# Reading a minibinder interface, side chain by side chain

The starting design is an 87-residue minibinder that rests its first and fourth helices, and a loop, against a pyridoxamine 5'-phosphate oxidase N-terminal domain-containing protein from the Microgenomates group. Every structure and binding outcome here comes from computation, not experiment.

Target sequence: MSNKERLFQFFSSHPLMVISTVDANGKPQSAVVGFGQTEKLELFFGTSNTTRKYKNLNANSHVAAVIGWEEATVQYEGEARELVPGEELEQYKEAYYTKSPSSRQFGELPDERFFLITPKWIRYTDVKTHEVFEITL

Starting design: SEEEKEKEFRKLKSDLKILIVGAKQEKPELIPQLEKIMGKAIAAKNAKELKEVAEEFLKFVQDNGFEYQLIGLVMDTLAKIKELDAQ

Backbone model:
């Protein structure tokens, strides 16, 4: 199994991430969010358009995230784009709702907005086995 | 198996604790109440006890108007805890 496939399986089994975004002045802010993933290791998530993370990502596309906090953890860096209404968004939503069924009831609310994060750098660390690998994208 | 159940319990407990941390970050004025819920989550020894904490936490986040995505994540975590408790 390739390192990309291992990361995809890891993301598929981990529903939560801590994301870090930056405001217009470059100050970092973090939040716990749920996410979906693709085989290209993109991350998908939704948030209300009233949140600081929504405003931050529309001002500065850079994102860092941490996924996993038991025996293995992933550090993830990427760039976000807001997804507009359309077929692409609905495909990401359906994949995400398979992972997180309760999120379906909230995804159709009028203030919900959605982002796709494209990976630039990922590090996997298994603190139990001491395995480490990185992917640059 | 008992090993698989214990691993799943640890994972769900960790996820619930992280969601409680997320709630503290969203509404810092509610930290005292959330600390009480966190204490119960830390003390939970099995899926039945963890389920009771998750039910209390879900009601708390619903009653206090937390972001809907957080509520949905708590609901999904509770559903998985219920599945574990039913085994």
């Amino acid at each position: 199994m390739s390192n990309k496939e291992r990361l995809f399986q890891f993301f598929s089994s981990h529903p939560l991430m801590v994301i870090s975004t930056v405001d217009a002045n470059g100050k970092p802010q973090s939040a716990v969010v749920g996410f979906g993933q693709t085989e290209k290791l993109e991350l998908f998530f939704g948030t209300s358009n009233t949140t600081r993370k929504y405003k931050n990502l529309n001002a500065n596309s850079h994102v860092a995230a941490v996924i996993g906090w038991e025996e293995a953890t992933v550090q993830y860096e990427g760039e976000a784009r807001e997804l507009v209404p359309g077929e692409e968004l609905e495909q990401y939503k359906e994949a995400y709702y398979t992972k997180s069924p309760s999120s379906r009831q909230f995804g159709e609310l009028p203030d919900e907005r959605f982002f796709l994060i494209t990976p630039k750098w990922i590090r996997y660390t298994d603190v139990k086995t001491h395995e480490v690998f990185e992917i640059t994208l | 198996s008992e090993e698989e159940k214990e691993k799943e319990f640890r994972k769900l407990k960790s996820d619930l604790k992280i969601l409680i941390v997320g709630a503290k970050q969203e509404k810092p004025e509610l930290i005292p109440q959330l600390e009480k819920i966190m204490g119960k989550a830390i003390a939970a020894k099995n899926a039945k006890e963890l389920k009771e904490v998750a039910e209390e936490f879900l009601k708390f986040v619903q009653d206090n108007g937390f972001e809907y995505q957080l509520i949905g994540l708590v609901m999904d975590t509770l559903a998985k805890i219920k599945e574990l408790d039913a085994q």

The binder's first helix lies against target residues L16, V32, W69 and E70. Its fourth helix spans the target's strands around G34 and G46 and the helix bearing S102 and F106. All substitutions below are in the binder.

## 1. Positions 18 and 72

Is a design with I to A at position 18 and G to A at position 72 better, worse or the same as the start? Better, by prediction.

In the first helix, I18 packs against target V32 and W69, which alanine only grazes. In the fourth, G72 hardly reaches the target, while alanine's methyl settles against target S102, S103 and F106. Alanine also favors a helix more than glycine does, though this design cannot apportion the credit. Both substitutions carry forward.

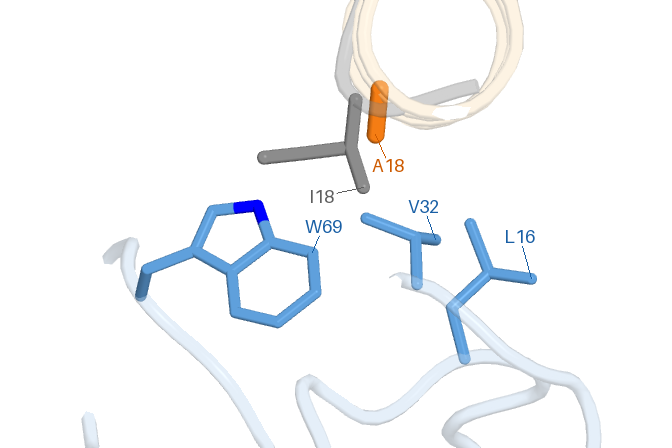
I to A at position 18 beside target L16, V32 and W69, with the old side chain gray, the new one orange and target residues blue. These views use one predicted model apiece and draw its polar contacts as dashes; the description keeps to bonds found in a majority of the models.

## 2. Position 25

Would Q to L at position 25 make binding weaker or stronger than the running best? Stronger, the prediction says.

Both side chains only brush target S30, A31 and V32 from the first helix, so the contacts do not explain the gain. Leucine may suit the helix or its surroundings better. It joins the running best.

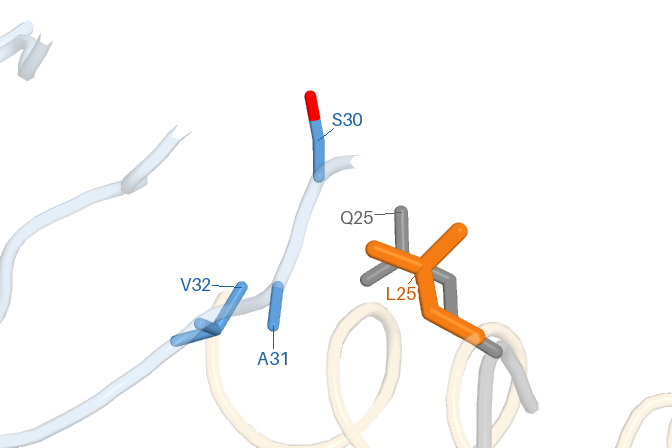
Q to L at position 25, with target S30, A31 and V32.

## 3. Positions 67 and 72

Are E to Y at position 67 and A to R at position 72 likely to strengthen binding? No, they are predicted to weaken it greatly.

The binder's loop residue E67 hydrogen-bonds to target T47 and the S48 backbone, and forms a salt bridge with target K53. Tyrosine trades all that for packing on target T51. R72 keeps alanine's neighbors and adds a salt bridge to target E112, but the pair still loses and is dropped.

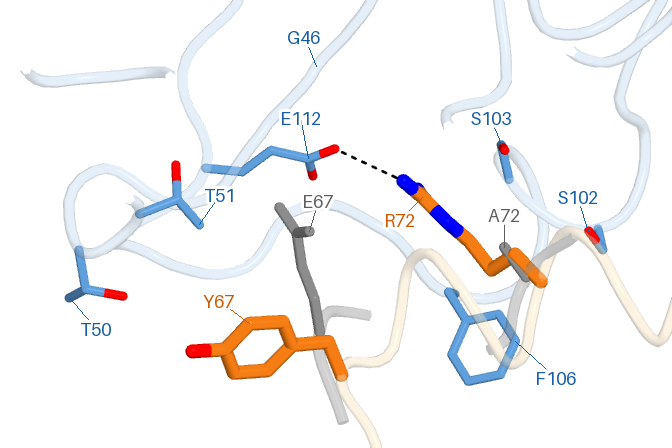
E to Y at position 67 and A to R at position 72, with target T51, S102, F106 and E112.

## 4. Position 68

Any binding penalty from Y to W at position 68? Yes, a predicted penalty.

Y68, in the fourth helix, lies against target F106 and L109. Tryptophan keeps both, reaches target S103 and G107, and hydrogen-bonds to target E112. These extra contacts leave the loss unexplained; perhaps the larger ring fits with some strain. Tyrosine stays.

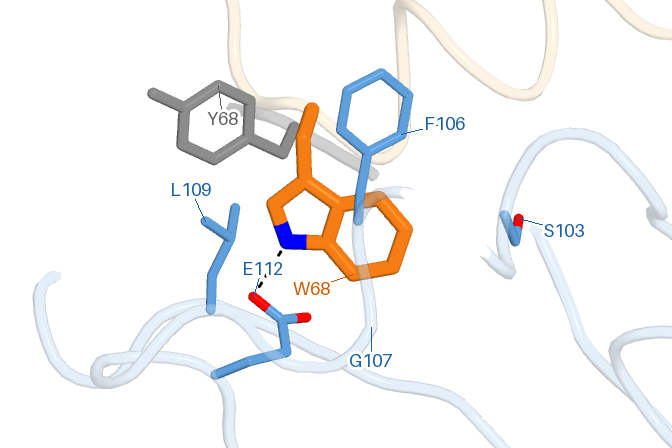
Y to W at position 68, with target F106, L109 and E112.

## 5. Position 33

Would Q to E at position 33 be expected to raise or lower binding? Neither; it likely stays about the same.

This second-helix position makes no lasting target contact with either residue, so the new charge presumably has little to act on. The running best keeps glutamine.

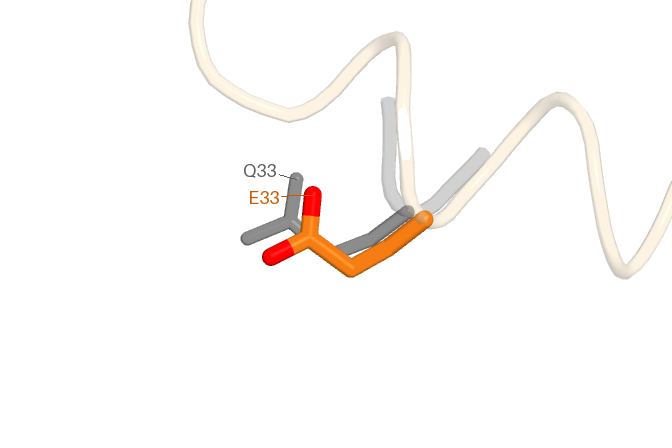
Q to E at position 33, with no target residue near enough to draw.

## 6. Position 18

Does A to I at position 18 leave the target bound more firmly? No, about as firmly in the model.

In the running best, A18 rests on target W69. Restoring isoleucine adds packing on target L16 and V32 to no clear benefit, so alanine stays. This suggests that the first design's gain comes mainly from alanine at position 72.

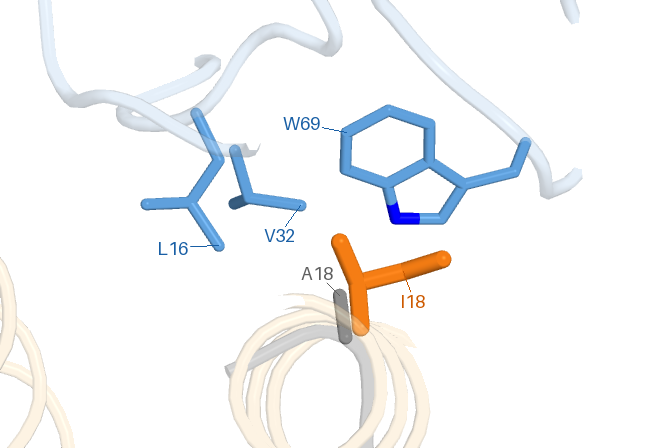
A to I at position 18, with target L16, V32 and W69.

## 7. Positions 18 and 69

Is A to Y at position 18, with Q to K at position 69, better, worse or the same for binding? Far worse, by prediction.

Y18 still rests on target W69. In the fourth helix, K69 stays against target G46 and replaces glutamine's hydrogen bond to target E112 with a salt bridge. Meanwhile, binder E67 loses its bonds to target T47, S48 and K53, which may outweigh the new charge pair. Neither substitution is kept.

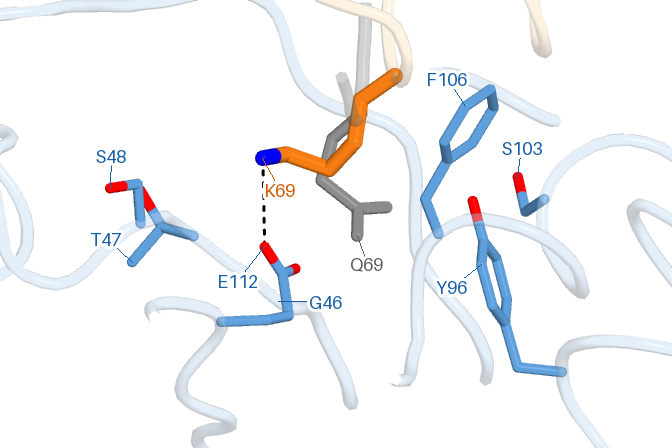
Q to K at position 69, with target G46, T47, S48 and E112.

## 8. Positions 14 and 69

Would S to R at position 14 and Q to Y at position 69 make binding weaker or stronger? Much weaker, the model suggests.

S14, in the first helix, hydrogen-bonds to target W69 and E70; arginine merely lies against the latter. Y69 gives up target G46 and E112 for target L16 and V32 through G34. Binder E67 also loses its bond to the target's S48 backbone. Lost polar contacts are a plausible cause, and both substitutions are set aside.

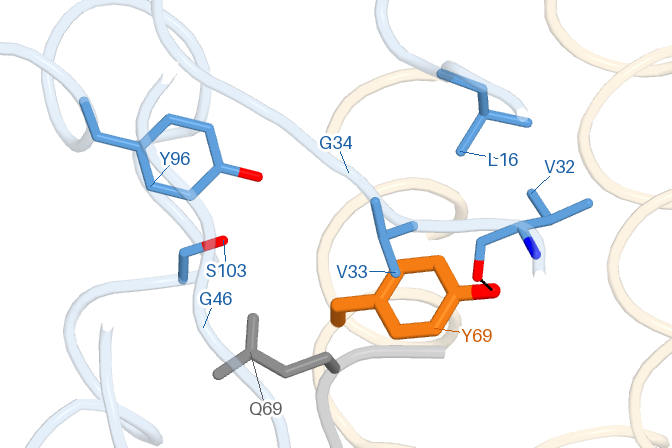
Q to Y at position 69, with target L16, V32, V33, G34 and G46.

## 9. Position 10

Is R to Q at position 10 likely to strengthen binding? No, it is predicted to be about neutral.

Neither side chain holds a steady target contact from this spot in the first helix, which fits the lack of effect. Arginine remains.

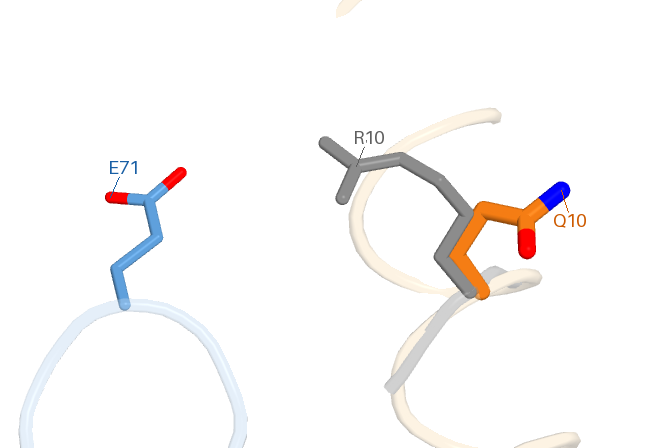
R to Q at position 10, with target E71.

## 10. Position 22

Any binding penalty from G to W at position 22? Yes, a large one is predicted.

G22, in the first helix, just skims target V32. Tryptophan presses on target V32 and V33, while binder A18 leaves target W69 and binder E67 loses its hydrogen bonds to target T47 and S48. The bulky ring probably shifts the binder out of its seat, and glycine stays.

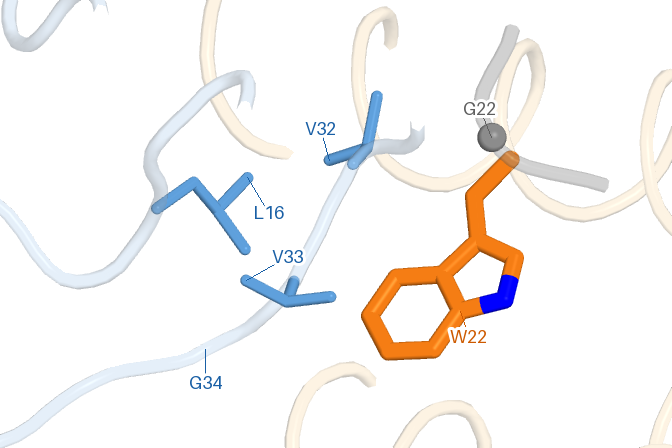
G to W at position 22, with target L16, V32, V33 and G34.

## 11. Positions 18 and 72

Would A to Y at both positions 18 and 72 be expected to raise or lower binding? Lower it sharply, most likely.

Y18 keeps the contact with target W69, and Y72 adds packing and a hydrogen bond with target Y96. However, binder Q69 moves from target G46 and E112 toward target V33 and G34. The rings may crowd the interface, though neither can be blamed alone. Both alanines remain.

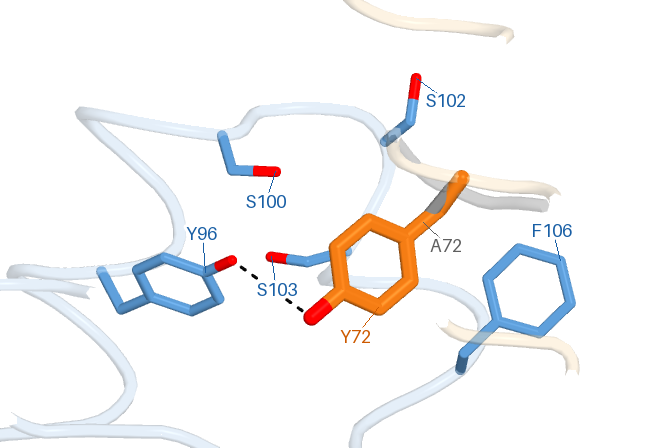
A to Y at position 72, with target Y96, S102, S103 and F106.

## 12. Positions 72 and 80

Do A to E at position 72 and K to S at position 80 leave the target bound more firmly? No, far less firmly in the model.

E72 keeps alanine's contacts and hydrogen-bonds to target S103, but tucking a charge beside target F106 may be costly. Further along the fourth helix, serine gives up lysine's faint contact with target P15. The two effects cannot be separated, and neither substitution is kept.

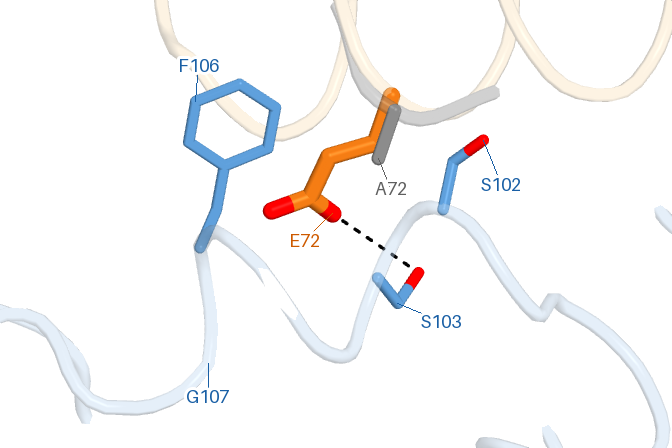
A to E at position 72, with target S102, S103, F106 and G107.

## 13. Position 67

Is E to P at position 67 better, worse or the same as the running best? Worse, by prediction.

Proline has no carboxylate to offer target T47, S48 or K53, and finds no stable contact of its own. As a lone substitution, it supports the idea that glutamate's polar network matters. E67 stays.

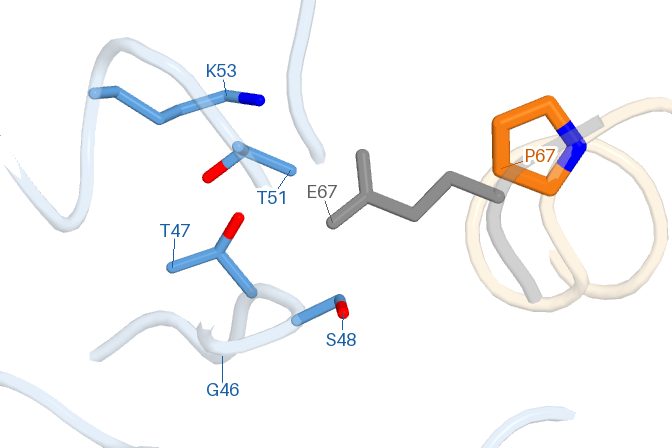
E to P at position 67, with target T47, S48 and K53.

## 14. Positions 19 and 72

Would L to V at position 19 and A to R at position 72 make binding weaker or stronger? Much weaker, the prediction says.

In the first helix, valine touches target L16 as leucine does. R72 gains a hydrogen bond to target S103 but loses alanine's packing on target F106, and binder E67 parts from target T47, S48 and K53. Arginine may be too long here, though valine could contribute. Both are dropped.

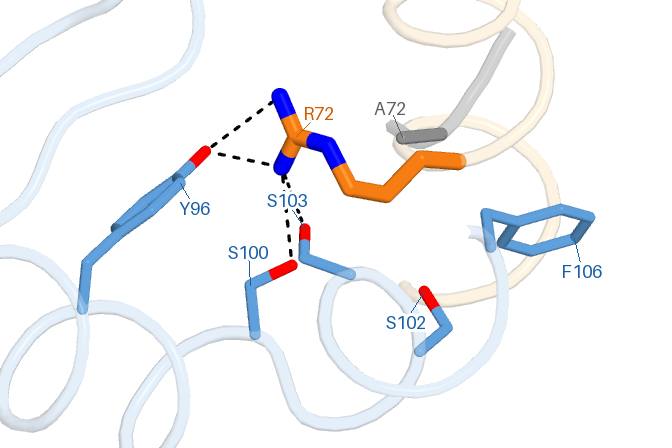
A to R at position 72, with target S102, S103 and F106.

## 15. Position 76

Is D to I at position 76 likely to strengthen binding? No, it is predicted to weaken it severely.

D76, in the fourth helix, hydrogen-bonds to target S100 and S102, including the latter's backbone. Isoleucine's side chain cannot make such bonds, a likely reason for the loss. The modelled placement is too uncertain to describe new contacts. Aspartate stays.

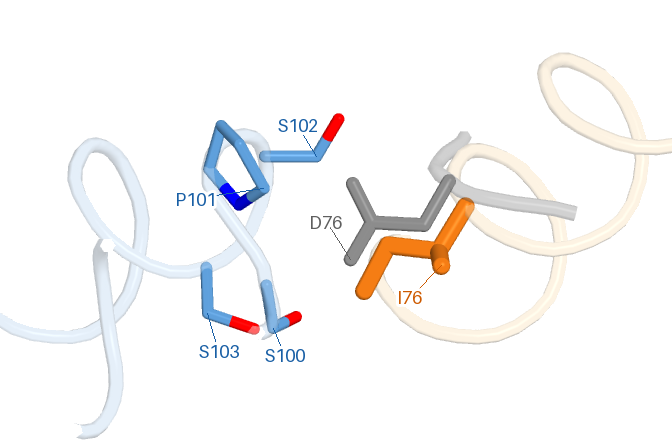
D to I at position 76, with target S100, P101, S102 and S103.

## 16. Position 67

Any binding penalty from E to R at position 67? Yes, a heavy one in the model.

Arginine lies against target T51 and abandons glutamate's bonds to target T47, S48 and K53. Reversing the charge removes a possible repulsion from target E112, but pairing with the target's lysine appears to matter more. The running best is unchanged.

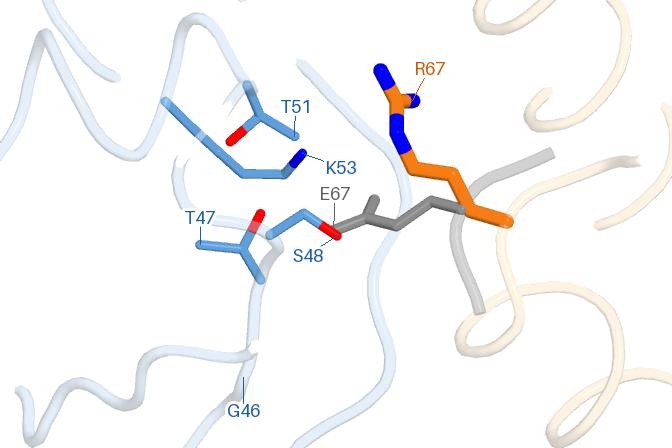
E to R at position 67, with target T47, S48, T51 and K53.

## 17. Position 72

Would A to I at position 72 be expected to raise or lower binding? Lower it a great deal, most likely.

Isoleucine meets target S102, S103 and F106 just as alanine does, so the contacts alone give no explanation. Its branched bulk may hold the two helices apart. Alanine stays.

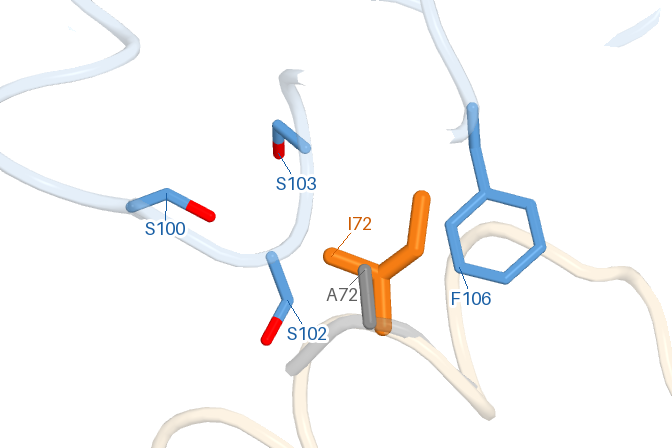
A to I at position 72, with target S100, S102, S103 and F106.

## What this target wants

The overall best is design 2, combining I to A at position 18, Q to L at position 25 and G to A at position 72. Its predicted binding is far better than the start's, and its interface is modelled with confidence.

Final design: SEEEKEKEFRKLKSDLKALIVGAKLEKPELIPQLEKIMGKAIAAKNAKELKEVAEEFLKFVQDNGFEYQLIALVMDTLAKIKELDAQ

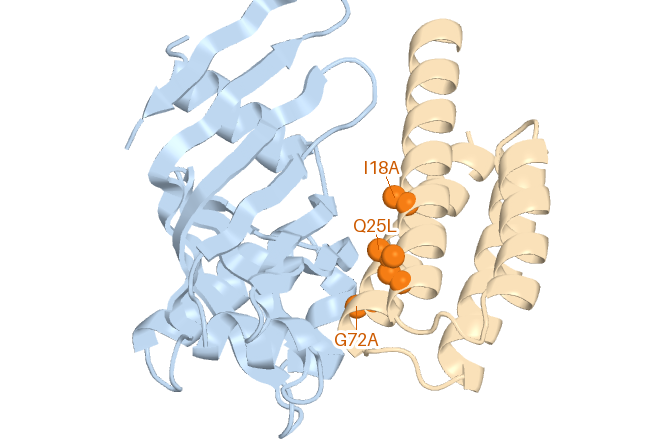
The final complex, with the target pale blue, the binder pale orange and side chains that differ from the start as orange spheres.

The predictions favor two acidic anchors on the binder: E67 for target T47, S48 and K53, and D76 for target S100 and S102. Between them, they favor tyrosine over tryptophan at position 68 and alanine at position 72. Every design with a larger residue at 72 fares far worse, although only isoleucine is tested alone. Binder S14 and Q69 supply hydrogen bonds that seem worth keeping, on evidence from paired substitutions only, while binder L19, L73 and M75 provide nonpolar packing.

In the first helix, the predictions favor leucine over glutamine at position 25 and glycine over tryptophan at 22, and accept alanine or isoleucine at 18. Positions 10 and 33 tolerate the substitutions tried. What they disfavor is bulk where the binder sits close to the target, and new contacts that come at the expense of the acidic anchors.